Interviewer: The target is a DUF4303 domain-containing protein from Chitinophaga: MFDEHSQHLRKFLIAINYKGQAYFTVHGMDFTVTDVNINSSKVLLTGQDKWCFFRTKTELAAYIAQADHLWDADNMKEWAKGLDELSKVNAEIDLDFMLTAKDDIDDYYELYNTITFVEDFAEQIDDETMYALTLGSSTVREFFDAAADYFLWKDGDKEMLAIRGPRLLLAINNIYKELEKWIEV

The starting nanobody, numbered sequentially along its chain, is: EVQLVESGGGVVQPGRSLRLSCAASGFRISYYEMHWVRQAPGKGLEWIGNIKRTGRTNYNPSLKSLVTISRDDSTNTLYLQMNSLRAEDTAIYYCARGDRGFLELLLGEIPFSWGKGTLVTVSS

Structure prediction before any mutation:
């Protein structure tokens, strides 16, 4: 359940576990971009061609308050005014899970959510190497089709995940290592 | 910005074939599940089928023998081929992007972006 402020502004506080440390960032929607019919203008917080993670919620708020060229700046700054160390996170993503996931259905659910988040970033930055390892990878595409069928659409076959999951697990470390180049903490 | 623009509709005689196009911009269609849906006059939405990120297709069983979905990744275009058209195929046809879903799953929303549609009229 989201607080009314985050839901209204479509800006969501995300807690990130990365290299054993907790960070905070924001994922949301840019109301200044016109899209057909739905919330398809998803944006992650980036700066200097890096994914922006902050050690504290207060540091995240300060960055947003001072930034000159934010996406959806008026709404982002309004959202950030209420952000302090007592604010509840809207979601948690464990990036380190990419290195520890096992051949297990519950792990594939968490991995699906984690890789979906990473693919939103990969699409936003439009980088050839991130593309080749994620959005353009047949291994990732096959896993996501099976996982989306099973977890999202609820009409998939668990056996497809049992086939496609292990192939992703063999590739996942390379995705994590490439992602490290984009995260500067 | 994400845009989906359907084209190729119009008036066609029964028994004929028609190919609809959906030009996508602002994203690459191979990154997403892409869907075709239609709405006949006075009726609800009817799912026609999809094409998965891998290129695999699924179809509404009642339409399976009459339709084919394909995409051209190099032109970022989705296609719907319809054969042996009947009067009951008269409808507005929409393409839709199925989103990958992390943020949409958090929101509990149906994860689709929709085009504006193209009208097909099957008439003598």
């Amino acid at each position: 359940m989201f607080d009314e402020h985050s839901q209204h502004l479509r800006k969501f506080l995300i807690a990130i576990n990365y290299k054993g440390q907790a960070y905070f960032t924001v994922h949301g929607m840019d109301f200044t971009v016109t899209d057909v019919n739905i919330n398809s203008s998803k944006v992650l917080l980036t700066g200097q061609d890096k994914w922006c993670f902050f050690r504290t919620k207060t540091e995240l708020a300060a960055y947003i308050a001072q930034a000159d060229h934010l996406w959806d700046a008026d709404n982002m700054k309004e959202w950030a005014k209420g952000l302090d160390e007592l604010s509840k996170v809207n979601a948690e993503i464990d990036l380190d899970f990419m290195l520890t996931a096992k051949d297990d259905i519950d792990d594939y659910y968490e991995l699906y959510n984690t890789i979906t988040f990473v693919e939103d970033f990969a699409e936003q930055i439009d980088d050839e190497t991130m593309y080749a390892l994620t959005l353009g990878s047949s291994t990732v595409r096959e896993f996501f089709d099976a996982a989306a069928d099973y977890f999202l659409w609820k009409d998939g076959d668990k056996e497809m995940l049992a086939i496609r999951g292990p192939r992703l697990l063999l590739a996942i470390n390379n995705i994590y290592k490439e992602l490290e180049k984009w995260i500067e903490v | 910005e994400v845009q989906l623009v359907e084209s190729g509709g119009g008036v066609v005689q029964p028994g004929r074939s028609l190919r609809l196009s959906c030009a996508a911009s602002g994203f690459r269609i191979s990154y997403y599940e892409m869907h075709w849906v239609r709405q006949a006059p006075g009726k609800g939405l009817e799912w026609i089928g999809n094409i998965k990120r891998t290129g695999r297709t699924n179809y509404n069983p009642s339409l399976k023998s009459l339709v084919t979905i394909s995409r051209d990744d190099s032109t970022n275009t989705l296609y719907l081929q319809m054969n042996s058209l009947r009067a009951e195929d008269t409808a507005i046809y929409y393409c839709a992007r199925g989103d990958r879903g992390f943020l949409e799953l958090l929101l509990g929303e149906i994860p689709f972006s929709w085009g504006k549609g193209t009208l097909v009229t099957v008439s003598s």

Designer: All structures and binding changes here are computed predictions, not observations.

Interviewer: Is the predicted effect of F102N, in CDR3, on affinity positive, negative or null?

Designer: Positive. Phenylalanine rests against target A91, I93 and F117. Asparagine keeps F117, meets T116, and hydrogen-bonds to K42, D120 and the T116 backbone, suggesting that a small amide suits these polar neighbours. F102N enters the parent sequence.

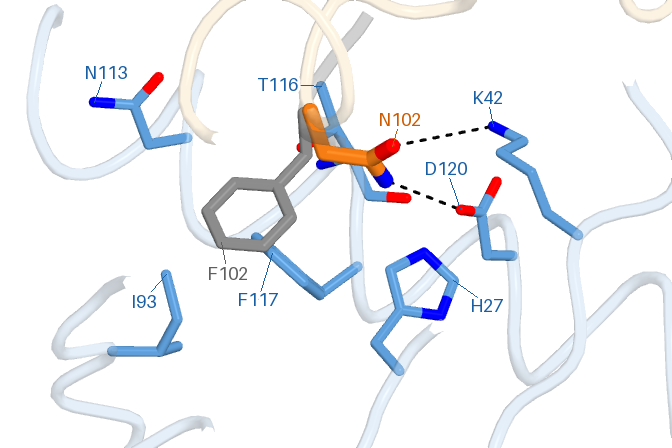
F102N, with the old side chain gray, the new one orange, and target residues including K42, T116, F117 and D120 blue. Here and below, any dashes link polar atoms that lie close in one sampled model; the discussion ignores those that don't recur across predictions.

Interviewer: Does L106V, also in CDR3, make the modelled binding less effective?

Designer: Yes, so leucine stays. Both residues touch target F12, but valine trades a backbone hydrogen bond to Q7 for contact with N90, apparently a poor exchange.

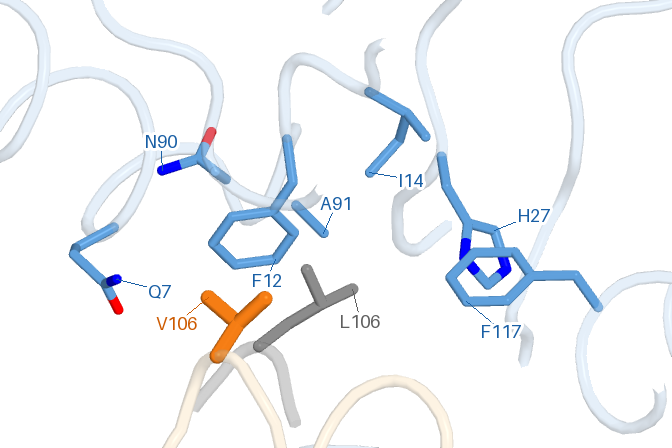
L106V beside target Q7, F12 and N90.

Interviewer: Could R53E, in CDR2, boost predicted binding?

Designer: No, it is expected to reduce it sharply. Arginine forms a salt bridge with target E119 and lies against F144. Glutamate would probably repel E119, though this design has no reliable placement to inspect.

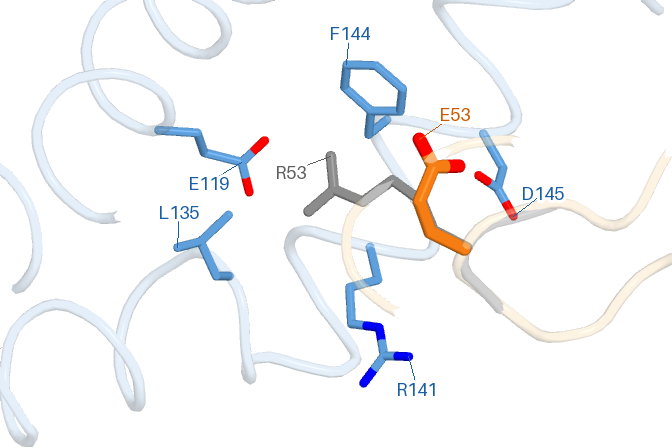
R53E laid onto the earlier design's pose, near target E119, R141 and F144.

Interviewer: Is R100Y, in CDR3, expected to enhance or reduce affinity?

Designer: It is expected to reduce it greatly. Arginine pairs with target D120 and E123, contacts T116, E119 and F144, and makes a backbone hydrogen bond to Y112. The tyrosine design's position is uncertain, but a neutral ring cannot replace those salt bridges.

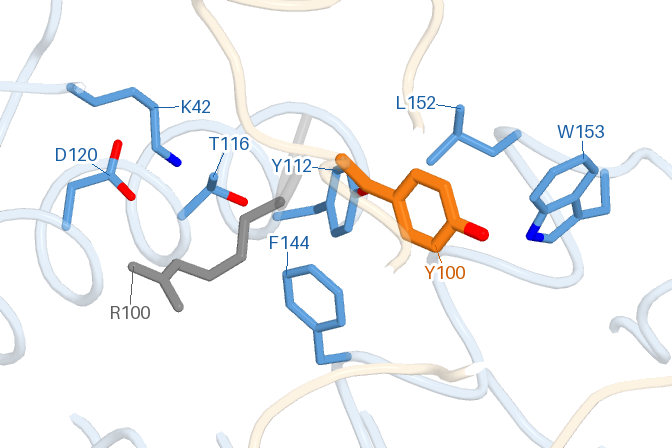
R100Y among target Y112, T116, D120 and F144.

Interviewer: Is computed binding lower or higher after Y32N, in CDR1?

Designer: Much lower. Tyrosine leans on target E123 and hydrogen-bonds to it, whereas asparagine hardly reaches it. Binder Y31 also loses E123, and a new salt bridge from binder R97 to that glutamate apparently cannot compensate.

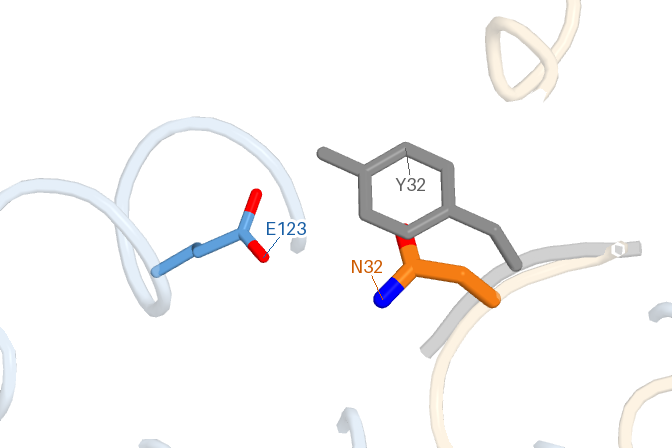
Y32N beside target E123.

Interviewer: What does R100L do to predicted binding strength?

Designer: It falls steeply, and no dependable bound arrangement emerges. Leucine is hydrophobic like arginine's stem but has no charge for target D120 and E123, so removing the ring does not seem to solve tyrosine's problem.

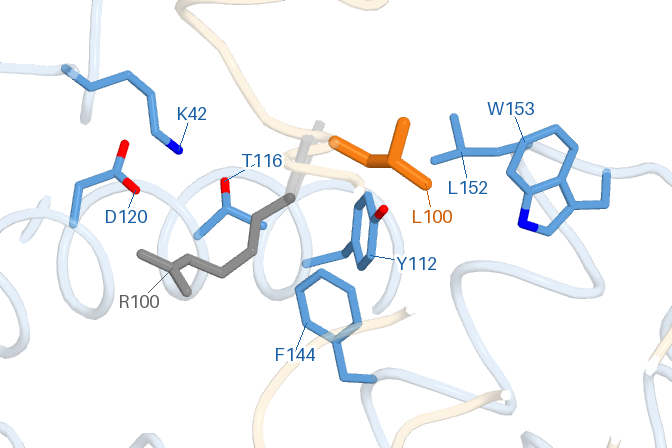
R100L among target T116, D120 and F144.

Interviewer: Is the modelled effect of G98V, in CDR3, positive, negative or null?

Designer: Positive. Glycine has no lasting target contact, while valine settles against target W153. Covering part of that large aromatic surface plausibly explains the gain. The parent sequence now carries F102N and G98V.

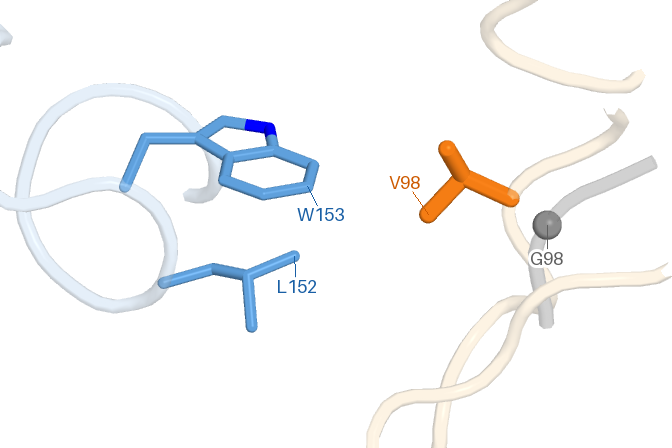
G98V beside target L152 and W153.

Interviewer: Does L103G, further along that loop, make the binder less effective?

Designer: Yes, binding is predicted to weaken. Leucine touches target F12, H27, G28 and K42, and glycine holds none of them. Binder N102 also loses its hydrogen bonds to target K42 and D120, perhaps because the loop loosens.

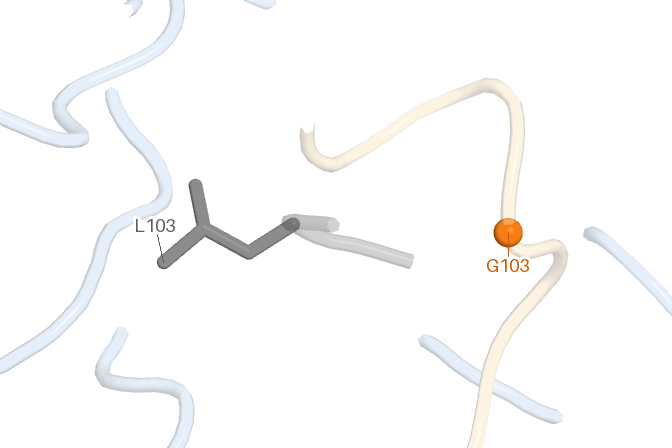
L103G, with the old binder laid onto the new pose.

Interviewer: Could L107P, in CDR3, strengthen modelled binding?

Designer: No, it likely stays level, so the parent sequence stands. Proline gives up leucine's contacts with target R10 and F12, and the binder shifts. New contacts, including binder H35 with target W153 and binder L103 with target Y109, may offset the losses.

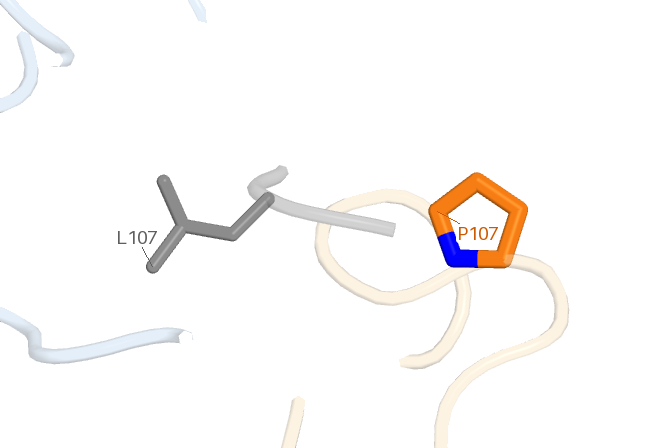
L107P, with the old binder laid onto the new pose.

Interviewer: Is L105H, in the same loop, expected to enhance or reduce affinity?

Designer: Neither is expected, and leucine stays. Neither side chain engages the target steadily in this arrangement, which may explain the tolerance. Binder L106 picks up target F2 without evident benefit.

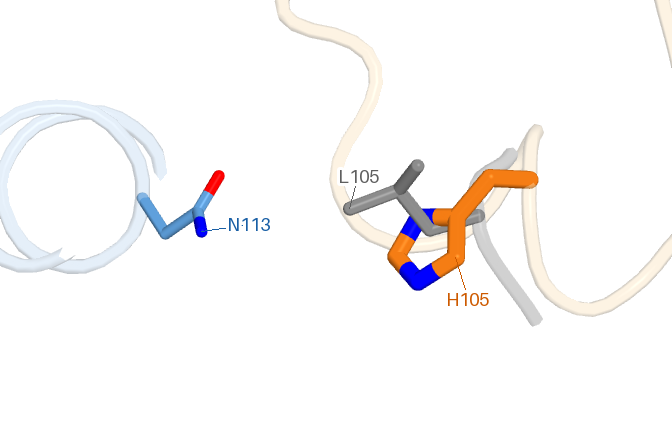
L105H near target N113.

Interviewer: Is predicted binding lower or higher after K52Y, in CDR2?

Designer: Far lower. Both residues contact target D145, but lysine's salt bridge with D149 becomes a hydrogen bond and packing. Charge seems to matter beside these aspartates, since new backbone hydrogen bonds from binder S30 and R53 to target R141 do not rescue the design.

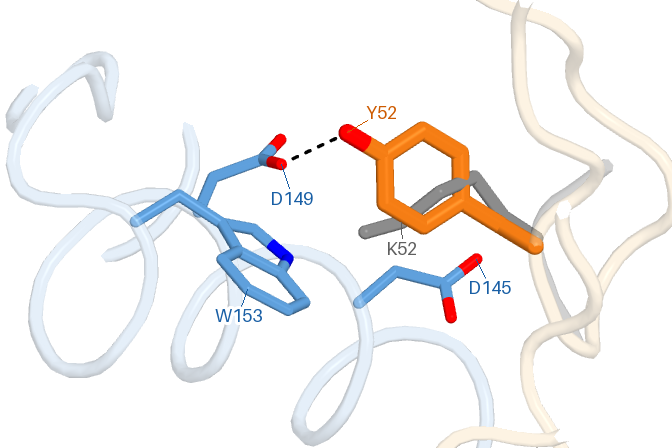
K52Y with target D145, D149 and W153.

Interviewer: How does E104T, in CDR3, affect computed binding strength?

Designer: It is essentially unaffected, so glutamate stays. Glutamate contacts target N39 and forms a salt bridge with K42, while threonine only grazes M29 and N39. New hydrogen bonds from binder R97 and D99 to target N39 may make up the difference.

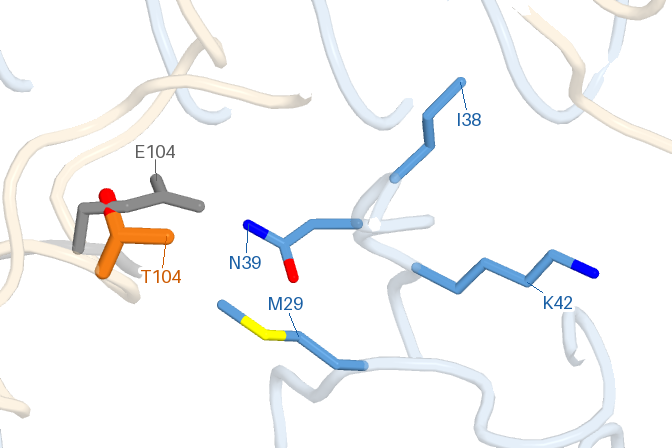
E104T near target M29, N39 and K42.

Interviewer: Is the predicted effect of S113H, at the end of CDR3, positive, negative or null?

Designer: Null. Serine brushes target N37 and N39, whereas histidine sits against N39 and hydrogen-bonds to it. The contacts do not explain why this brings no gain, and the substitution is not kept.

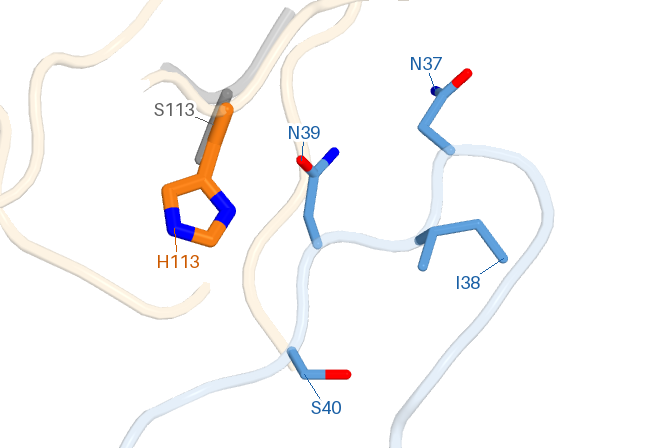
S113H beside target N37 and N39.

Interviewer: Does R53G make the modelled binding less effective?

Designer: Yes, far less. Glycine retains a backbone hydrogen bond to target D145 but loses the E119 salt bridge and the F144 contact. Together with R53E, this suggests that arginine itself contributes, beyond simply avoiding a negative charge.

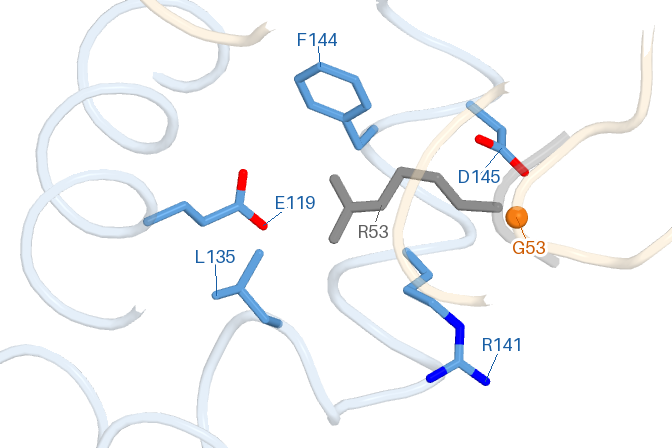
R53G with target E119, F144 and D145.

Interviewer: Could T54N, next to it in CDR2, boost predicted binding?

Designer: No, a large drop is expected. Threonine fits against target R141, E142 and D145 and hydrogen-bonds to D145. Asparagine keeps only the backbone bond to D145, and binder N102 loses its bonds to target K42 and D120. Polarity alone seems insufficient without threonine's shape.

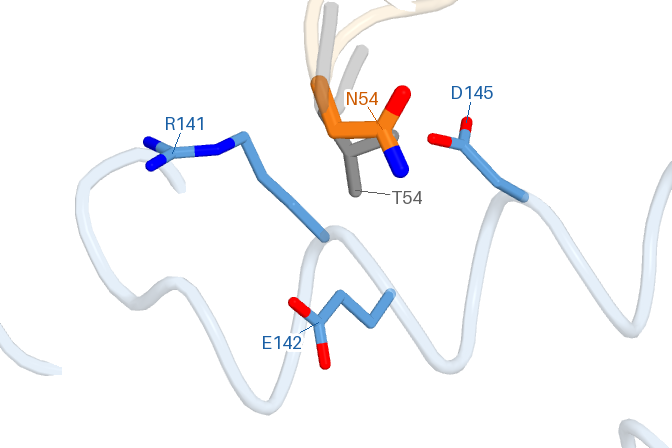
T54N beside target R141, E142 and D145.

Interviewer: Is R100M expected to raise or lower affinity?

Designer: It is expected to lower it markedly. Methionine finds target Y112, A148 and L152 in place of arginine's partners, giving up the salt bridges with D120 and E123. Tyrosine, leucine and methionine all fare badly, which points to a need for positive charge.

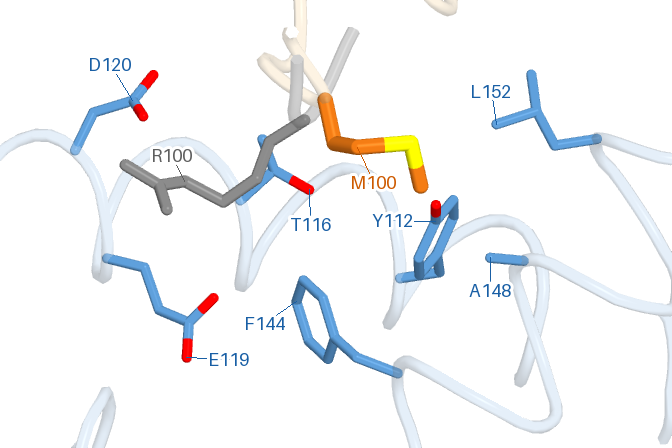
R100M among target Y112, D120, A148 and L152.

Interviewer: Is computed binding lower or higher after G101I, in CDR3?

Designer: Higher, and G101I joins the parent sequence. Glycine skims target K42, and isoleucine only skims Y112, T116 and L152, so direct contact explains little. The binder shifts: its H35, N102 and L103 gain target W153, N113 and Y109 respectively, while N102 loses its hydrogen bonds to target K42 and T116. Isoleucine may favor this loop shape, but L107P gives a similar shift without a gain, so the cause is uncertain.

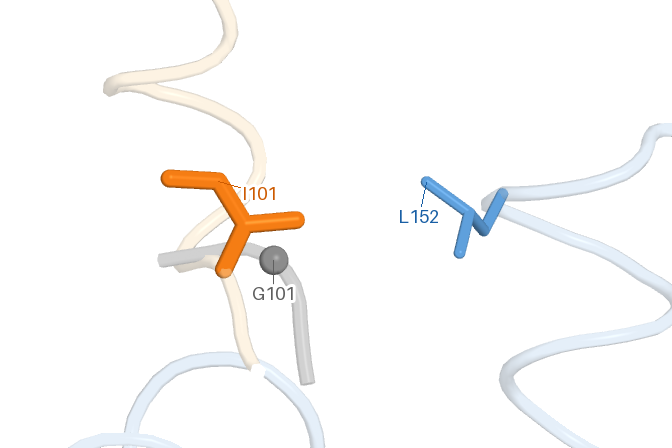
G101I near target L152.

Interviewer: What is the impact of S113Q on predicted binding strength?

Designer: It stays about the same, so serine remains. Glutamine replaces faint contacts with target N37 and N39 by packing against I38 and hydrogen-bonding to S41, while binder L107 loses target Q7. As with histidine, extra contact here brings no clear benefit.

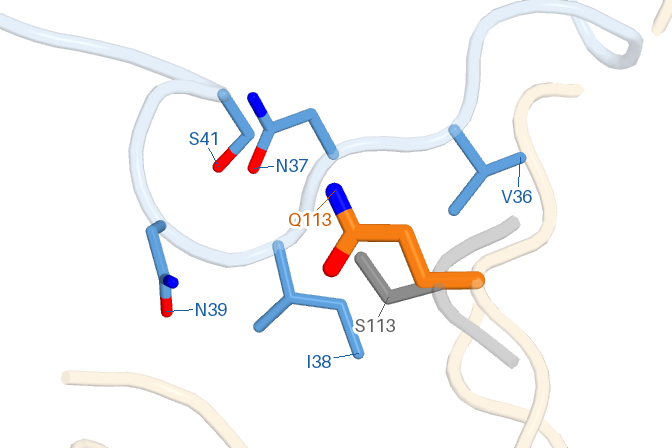
S113Q with target N37, I38, N39 and S41.

Interviewer: Which design is best overall?

Designer: The one combining G98V, G101I and F102N. It is predicted to bind far better than the start, with a confidently modelled interface: EVQLVESGGGVVQPGRSLRLSCAASGFRISYYEMHWVRQAPGKGLEWIGNIKRTGRTNYNPSLKSLVTISRDDSTNTLYLQMNSLRAEDTAIYYCARVDRINLELLLGEIPFSWGKGTLVTVSS

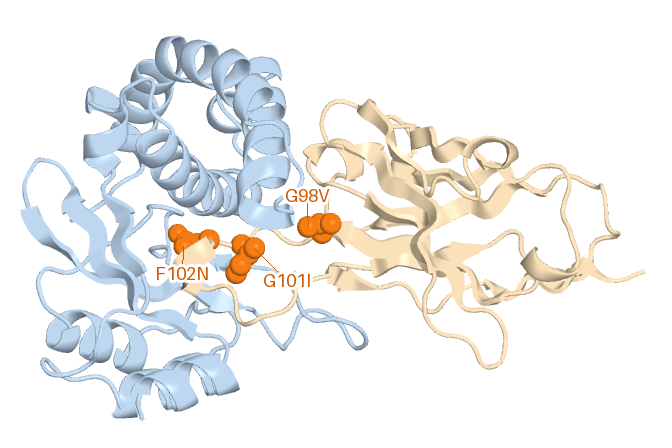
The final complex, with the target pale blue, the binder pale orange, and side chains that differ from the start as orange spheres.

Interviewer: What does this target want from a binder?

Designer: The predictions favor positive side chains facing its acidic helices: binder R100 against target E119, D120 and E123, binder R53 against target E119, and binder K52 against target D149. They also favor well-placed hydroxyls, with binder Y32 reaching target E123 and binder T54 fitting against target D145.

In CDR3, they favor valine at 98 to cover target W153, isoleucine over glycine at 101, a small amide at 102, and leucines at 103 and 106, although those leucines are compared only before the binder shifts. Positions 104, 105, 107 and 113 tolerate the substitutions tried. The changes to avoid are neutralizing or reversing the key positive charges, swapping Y32 or T54 for asparagine, and stripping away the side chain of L103.